# Substitutions in a nanobody directed at Sesquipedalian

A histidine on a strand of Sesquipedalian, a protein from *Anaeramoeba flamelloides*, marked the site examined here. Hydrophobic residues followed it along the strand, and a helix rich in charged side chains lay nearby. All structures and outcomes were computed, so statements about binding describe the quality of a predicted interface, untested by experiment.

Target sequence: MSQQTKTKTKNETKTKEGYLFRKKVIGWKKNYFCLNGVNLTFYESRENKKLLGTIDISEAHMLPETDEKNSKHSFILTLHLPGGKSIKVSTDTQFNRDLWMKHIEENQEQTSEEN

Starting nanobody sequence: QVQLQESGGGLVQAGGSLRLSCAASGRTSIINKVGWFRKAPGKEREFVAAIFMRSGRTYYADSVKGRFAFSRDNAKNTVYLQMNSLKPEDTAVYYCVATEYYLDGDGGPVFNYYWGQGTQVTVSS

Backbone model:
Amino acid sequence: MSQQTKTKTKNETKTKEGYLFRKKVIGWKKNYFCLNGVNLTFYESRENKKLLGTIDISEAHMLPETDEKNSKHSFILTLHLPGGKSIKVSTDTQFNRDLWMKHIEENQEQTSEEN
Amino acid sequence: QVQLQESGGGLVQAGGSLRLSCAASGRTSIINKVGWFRKAPGKEREFVAAIFMRSGRTYYADSVKGRFAFSRDNAKNTVYLQMNSLKPEDTAVYYCVATEYYLDGDGGPVFNYYWGQGTQVTVSS
Repeated sequence: MSQQTKTKTKNETKTKEGYLFRKKVIGWKKNYFCLNGVNLTFYESRENKKLLGTIDISEAHMLPETDEKNSKHSFILTLHLPGGKSIKVSTDTQFNRDLWMKHIEENQEQTSEEN
Repeated sequence: QVQLQESGGGLVQAGGSLRLSCAASGRTSIINKVGWFRKAPGKEREFVAAIFMRSGRTYYADSVKGRFAFSRDNAKNTVYLQMNSLKPEDTAVYYCVATEYYLDGDGGPVFNYYWGQGTQVTVSS
């Protein structure tokens, strides 16, 4: 597999999906998230595709945090959205949180270059 | 590793100005973005501003647009945030965050974040 260039690439992969814990008023709930382009859509589960919401991430700004006292929700990612809205998700590994961040940033960068 | 040192916080009256600094040291050549986040008592940490280092493109939260502006001194590996027309609502600890992104020898993505220790900004009425 050839290494991606350091400046710009034609991005053939604009999707990522998987489970994330989504922050509720109290506690966290495991939901299935699908990133396709700038649309981040989340469902009850992979098997039960009850739609819970869709987020336009084109102007989202990410805040990573680490809560070392909570092994299940240690790696937190808040997406700050226009209008003062936000969504908070978490993972149990830094790698998984950072991989989501990478995919979101890549899709934001692709949209910005086209504008 | 990258180390970040914030400075420039302090106490200022509403309408005043401060300039925050974020000085980077260590392996700084792979930093692709520098951002500022702030945390006020009783509030969630929130995004303030970011600059992509290669393109120079900047982003600002709606609450600070037109009042805050980036500048930088590449010789010192330092990014500045000029904060004008400060309001009591701007009172917070401000954190600098640097991101790095590169591909490892197998072509796998490597994505790291580095946080500063924070600098207090207090705006009195």

Numbering runs sequentially along each chain and follows no antibody scheme. In the starting model, the binder's framework residues F37, F47 and W115 covered the target's H61 to P64 and H80. On the target's helix, E105 formed a salt bridge with K33 of CDR1, E109 met F52 of CDR2, and M101 and its neighbours received F111 of CDR3. Each design was made from, and compared with, the best so far, termed the working design.

## L to D at position 103

Upon substitution of L to D at position 103, the complex was predicted to form more readily. Neither side chain at this CDR3 position held a steady contact with the target. The pose shifted, however, and the target's E105 gained a hydrogen bond from the binder's T99 and packing from its K33 and Y101. The benefit was presumably indirect, and D103 was carried forward.

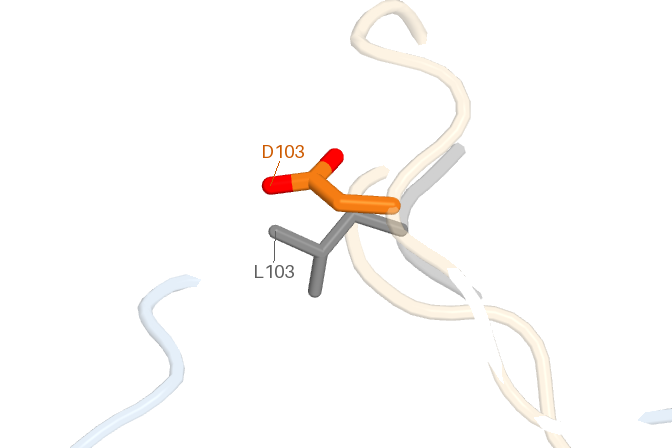
L to D at position 103, with the old binder laid onto the new pose, the old side chain gray and the new orange; target residues, blue in close-ups, are too distant to appear. Each close-up shows one of several predicted models, with close polar atoms joined by dashes; the discussion ignores those that don't recur across predictions.

## T to S at position 58

The predicted consequence of T to S at position 58 was greatly strengthened binding. This CDR2 residue had no steady target contact before or after. In a shifted pose, its neighbours R57 and Y59 gained hydrogen bonds to the target's backbone at S58 and A60, respectively, while the binder's T99 lost its bond. Removing threonine's branching methyl group may have let CDR2 settle more favorably. The working design took on S58.

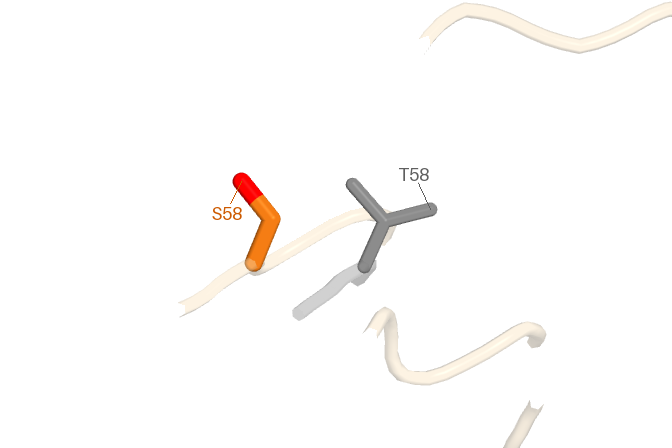
T to S at position 58, with no target residue near enough to be drawn.

## P to I at position 109

Introducing P to I at position 109 was expected to make binding much weaker. The CDR3 proline had rested against the target's D98 and K102, whereas isoleucine met F95 and K102. The pose moved, and the binder's F37 and F47 both lost the target's H80. Proline's ring restricts the backbone and may have held the loop in a shape compatible with that framework packing. P109 was retained.

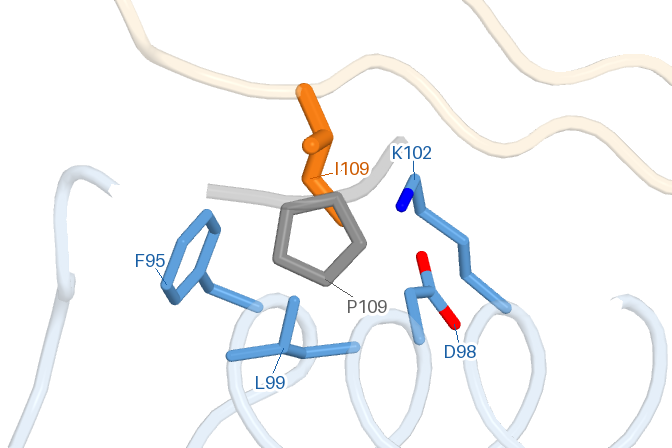
P to I at position 109, with the old binder laid onto the new pose, beside target F95, D98, L99 and K102.

## G to K at position 35 and F to S at position 52

The design combining G to K at position 35 with F to S at position 52 was predicted to bind far worse. In CDR1, glycine had only grazed the target's H61, and lysine reached the backbone of its M62 with a hydrogen bond. In CDR2, serine gave up phenylalanine's packing against the target's Q108 and E109. The pose shifted, and the binder's R57 lost hydrogen bonds to the target's backbone. Crowding by lysine or loss of the ring could have been responsible, and neither substitution was kept.

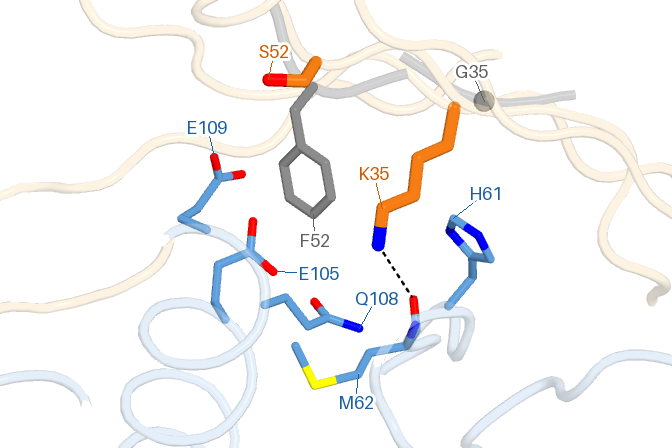
G to K at position 35 and F to S at position 52, with target H61, M62, E105, Q108 and E109.

## N to R at position 32

With N to R at position 32, the modelled complex formed much less readily. The CDR1 asparagine had hydrogen-bonded to the target's E105, which arginine scarcely reached despite its complementary charge. The binder's F47 and D62 also lost contacts with the target's H80 and P82, respectively. The long side chain was perhaps hard to accommodate, and N32 stayed.

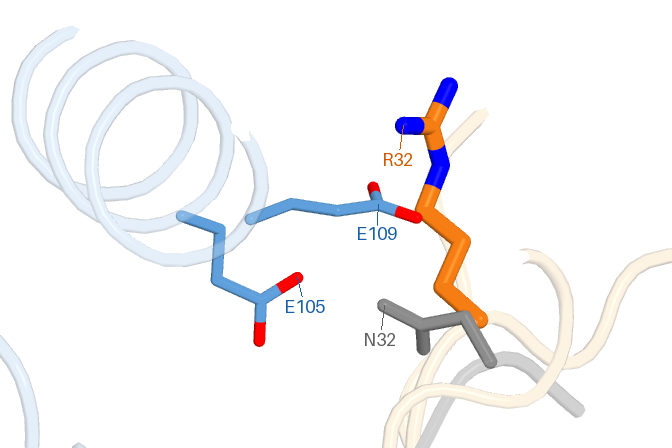
N to R at position 32, with target E105 and E109.

## R to A at position 54

The computed result of R to A at position 54 was severely weakened binding. This CDR2 arginine had formed a salt bridge with the target's E109, and with alanine the binder could not be placed reliably. The charge pair may have helped orient the loop on the acidic end of the helix. The working design kept R54.

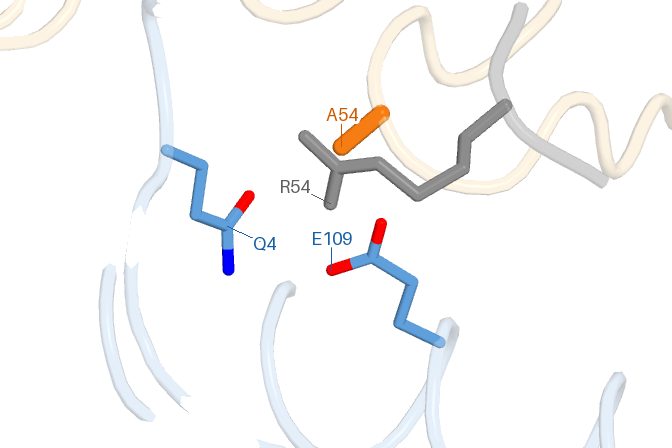
R to A at position 54, with target Q4 and E109.

## Y to H at position 59

Changing Y to H at position 59 was predicted to make binding weaker. The CDR2 tyrosine had lain across the target's E59, A60 and H61 and bonded to the A60 backbone. Histidine engaged only E59, through packing and a hydrogen bond. As the pose shifted, the binder's F37 and F47 also lost strand contacts, suggesting that the larger ring helped seat this whole face. The substitution was set aside.

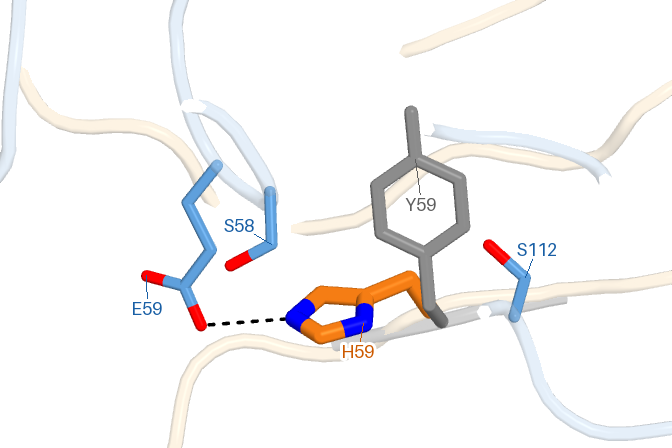
Y to H at position 59, with the old binder laid onto the new pose, beside target S58, E59 and S112.

## N to M at position 32 and F to Y at position 52

The design carrying N to M at position 32 and F to Y at position 52 bound far worse in prediction. The original residues had supplied a hydrogen bond to the target's E105 and packing against its Q108 and E109. No dependable pose emerged for their replacements. Both added bulk near the helix, but their effects could not be separated, and both were dropped.

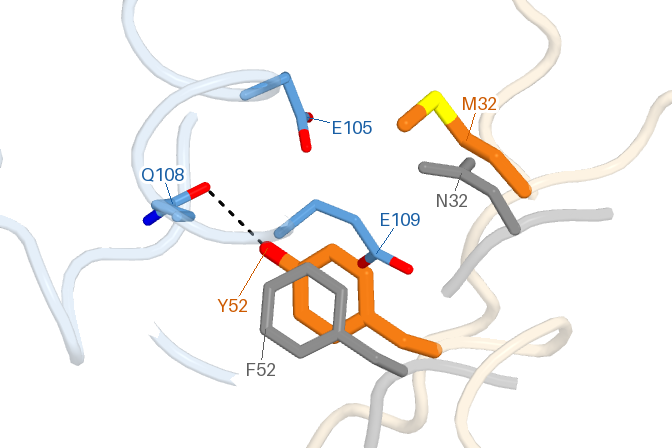
N to M at position 32 and F to Y at position 52, with target E105, Q108 and E109.

## K to R at position 33

Upon substitution of K to R at position 33, the complex was predicted to form more readily. Arginine preserved this CDR1 position's salt bridge to the target's E105 and hydrogen bond to its Q108, and added packing against H61. The binder's Y59 meanwhile exchanged its contacts with the target's A60 for a hydrogen bond to H61. The broad guanidinium group may have improved the fit around that histidine. R33 entered the working design.

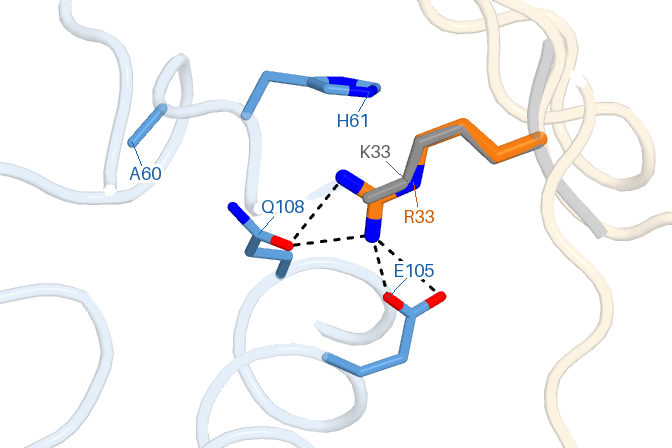
K to R at position 33, with target A60, H61, E105 and Q108.

## A to N at position 50

The modelled consequence of A to N at position 50 was much weaker binding. Both side chains at this CDR2 position only brushed the target's H61, yet the binder's R33 lost its packing on that histidine and Y59 its hydrogen bond to it. A larger, polar residue probably disturbed its neighbours, and alanine was retained.

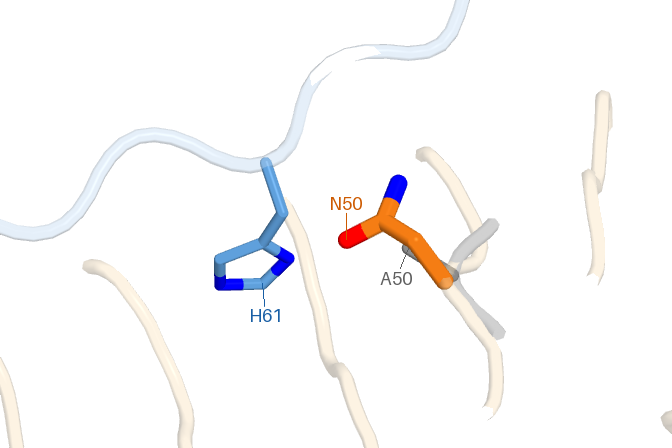
A to N at position 50, with target H61.

## G to R at position 108 and Y to A at position 113

Adding G to R at position 108 and Y to A at position 113 was expected to make binding tighter. Both lay in CDR3. Arginine packed against the target's F95, where glycine had made no steady contact. Alanine kept contact with the target's P64 but surrendered tyrosine's packing on L63 and M101 and its bond to the M62 backbone. Between the two positions, the binder's F111 gained backbone hydrogen bonds to the target's R97 and D98. The loop apparently settled differently on the helix, although neither substitution could be credited alone. Both were carried forward.

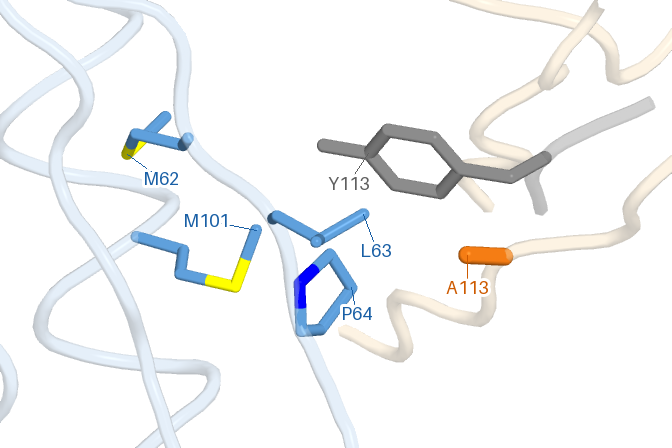
Y to A at position 113, with target M62, L63, P64 and M101.

## N to S at position 32

The design with N to S at position 32 was predicted to bind about as well as the working design. Serine lost the hydrogen bond to the target's E105, and no other contacts changed. That bond therefore seemed dispensable, making size or charge a likelier explanation for the earlier cost of arginine. N32 remained in place.

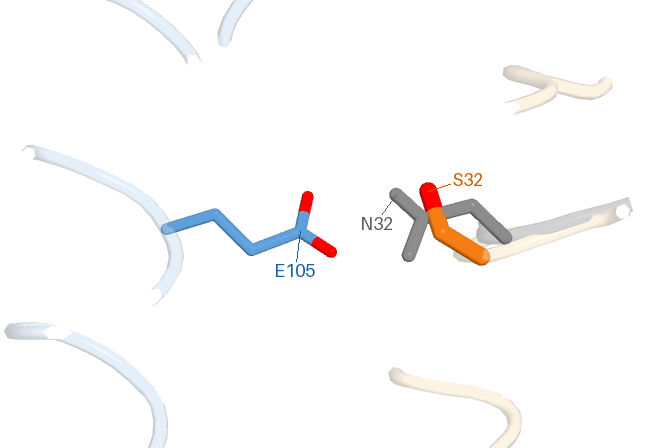
N to S at position 32, with target E105.

## F to N at position 111

After F to N at position 111, the computed complex formed less readily. Asparagine retained packing against the target's D98 and M101 and the backbone bond to D98, but lost the contacts with K102 and R97. A small amide probably covered the nonpolar parts of these helix side chains less well than an aromatic ring. CDR3 kept F111.

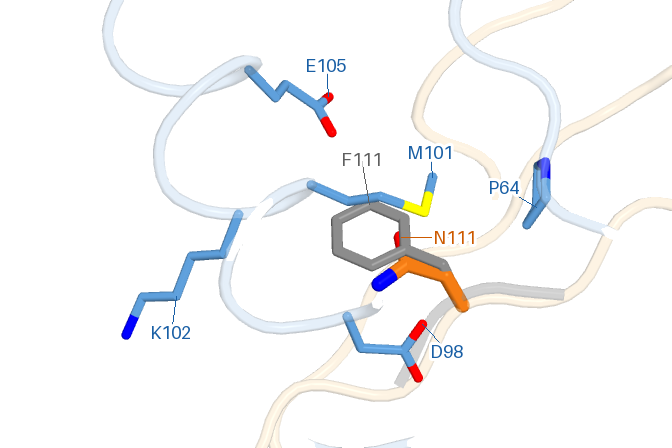
F to N at position 111, with target P64, D98, M101, K102 and E105.

## R to L at position 108

The predicted result of R to L at position 108 was preserved binding. Leucine lay against the target's F95 as arginine had, suggesting that this contact relied on a hydrocarbon surface more than on positive charge. The working design retained R108.

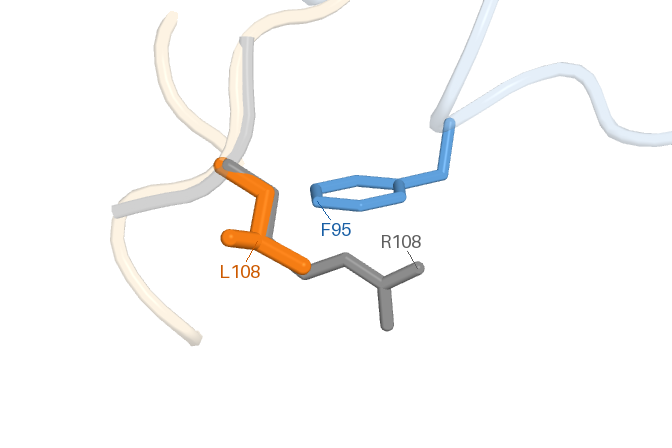
R to L at position 108, with target F95.

## R to N at position 33

Introducing R to N at position 33 was expected to leave binding about the same. Asparagine lost the salt bridge to the target's E105 and the bond to its Q108, and only skimmed H61. Elsewhere, the binder's F52 gained packing on E105, and its R57 regained a bond to the backbone of the target's S58. These contacts may have compensated, so the salt bridge appeared replaceable in this background. R33 was kept.

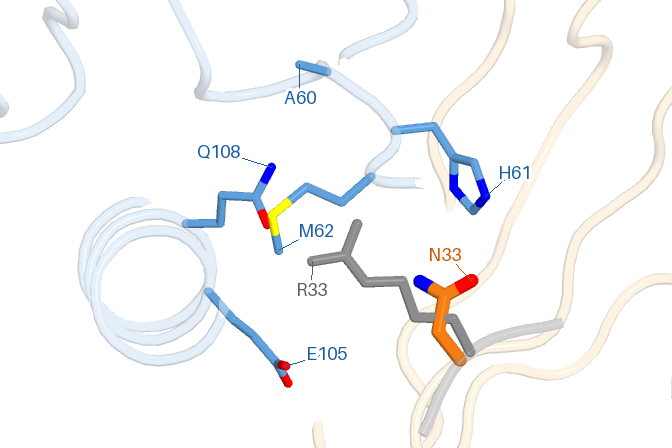
R to N at position 33, with target A60, H61, M62, E105 and Q108.

## F to S at position 52 and R to D at position 108

The design pairing F to S at position 52 with R to D at position 108 was predicted to bind worse. Serine again forfeited packing against the target's Q108 and E109, while aspartate still touched its F95. The binder's R33 lost its salt bridge and Y59 its hold on the target's H61, although new polar contacts formed elsewhere. Both designs containing S52 had fared poorly, which cast suspicion on the missing ring, but neither isolated it. Neither substitution was adopted.

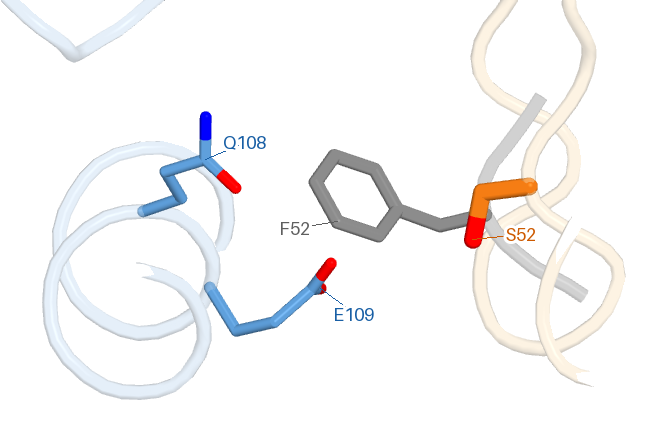
F to S at position 52, with target Q108 and E109.

## The resulting nanobody

The best design combined L to D at position 103, T to S at position 58, K to R at position 33, G to R at position 108 and Y to A at position 113. It was predicted to bind far better than the starting nanobody, with a confidently modelled interface.

Final sequence: QVQLQESGGGLVQAGGSLRLSCAASGRTSIINRVGWFRKAPGKEREFVAAIFMRSGRSYYADSVKGRFAFSRDNAKNTVYLQMNSLKPEDTAVYYCVATEYYDDGDGRPVFNAYWGQGTQVTVSS

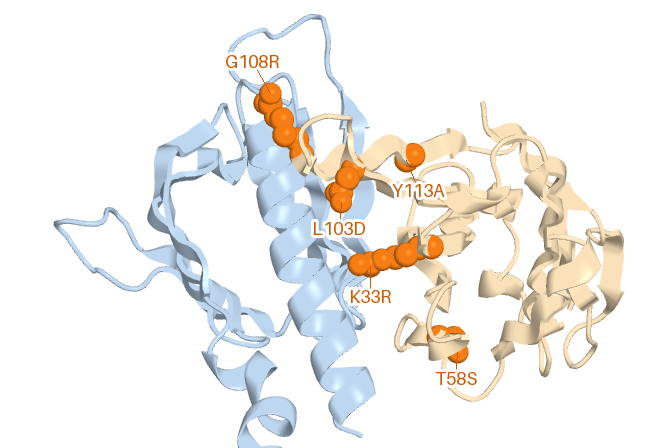
The whole final complex, with the target pale blue, the binder pale orange and the side chains that differ from the start as orange spheres.

## What the predictions favored

The predictions favored aromatic coverage of both the target's strands and its helix. The binder's Y59 against the target's E59 and H61, and its F111 against D98, M101 and K102, each outperformed a smaller replacement. The case for the binder's F52 rested only on paired substitutions. Framework residues F37, F47 and W115 covered the strands, and R45 and K65 formed salt bridges with the target's E65 and E59, but none was varied.

Around these contacts, the models preferred a binder with proline at 109, arginine at 54, alanine at 50, serine at 58 and aspartate at 103, several of which apparently acted indirectly. Position 32 accepted asparagine or serine. Position 33 preferred arginine to lysine but later tolerated asparagine. With alanine at 113, either arginine or leucine at 108 served against the target's F95.

The changes to avoid, by these predictions, were a long side chain at binder position 32, a larger polar one at 50, truncation at 54, loss of the proline at 109 and shrinkage of the aromatic contacts.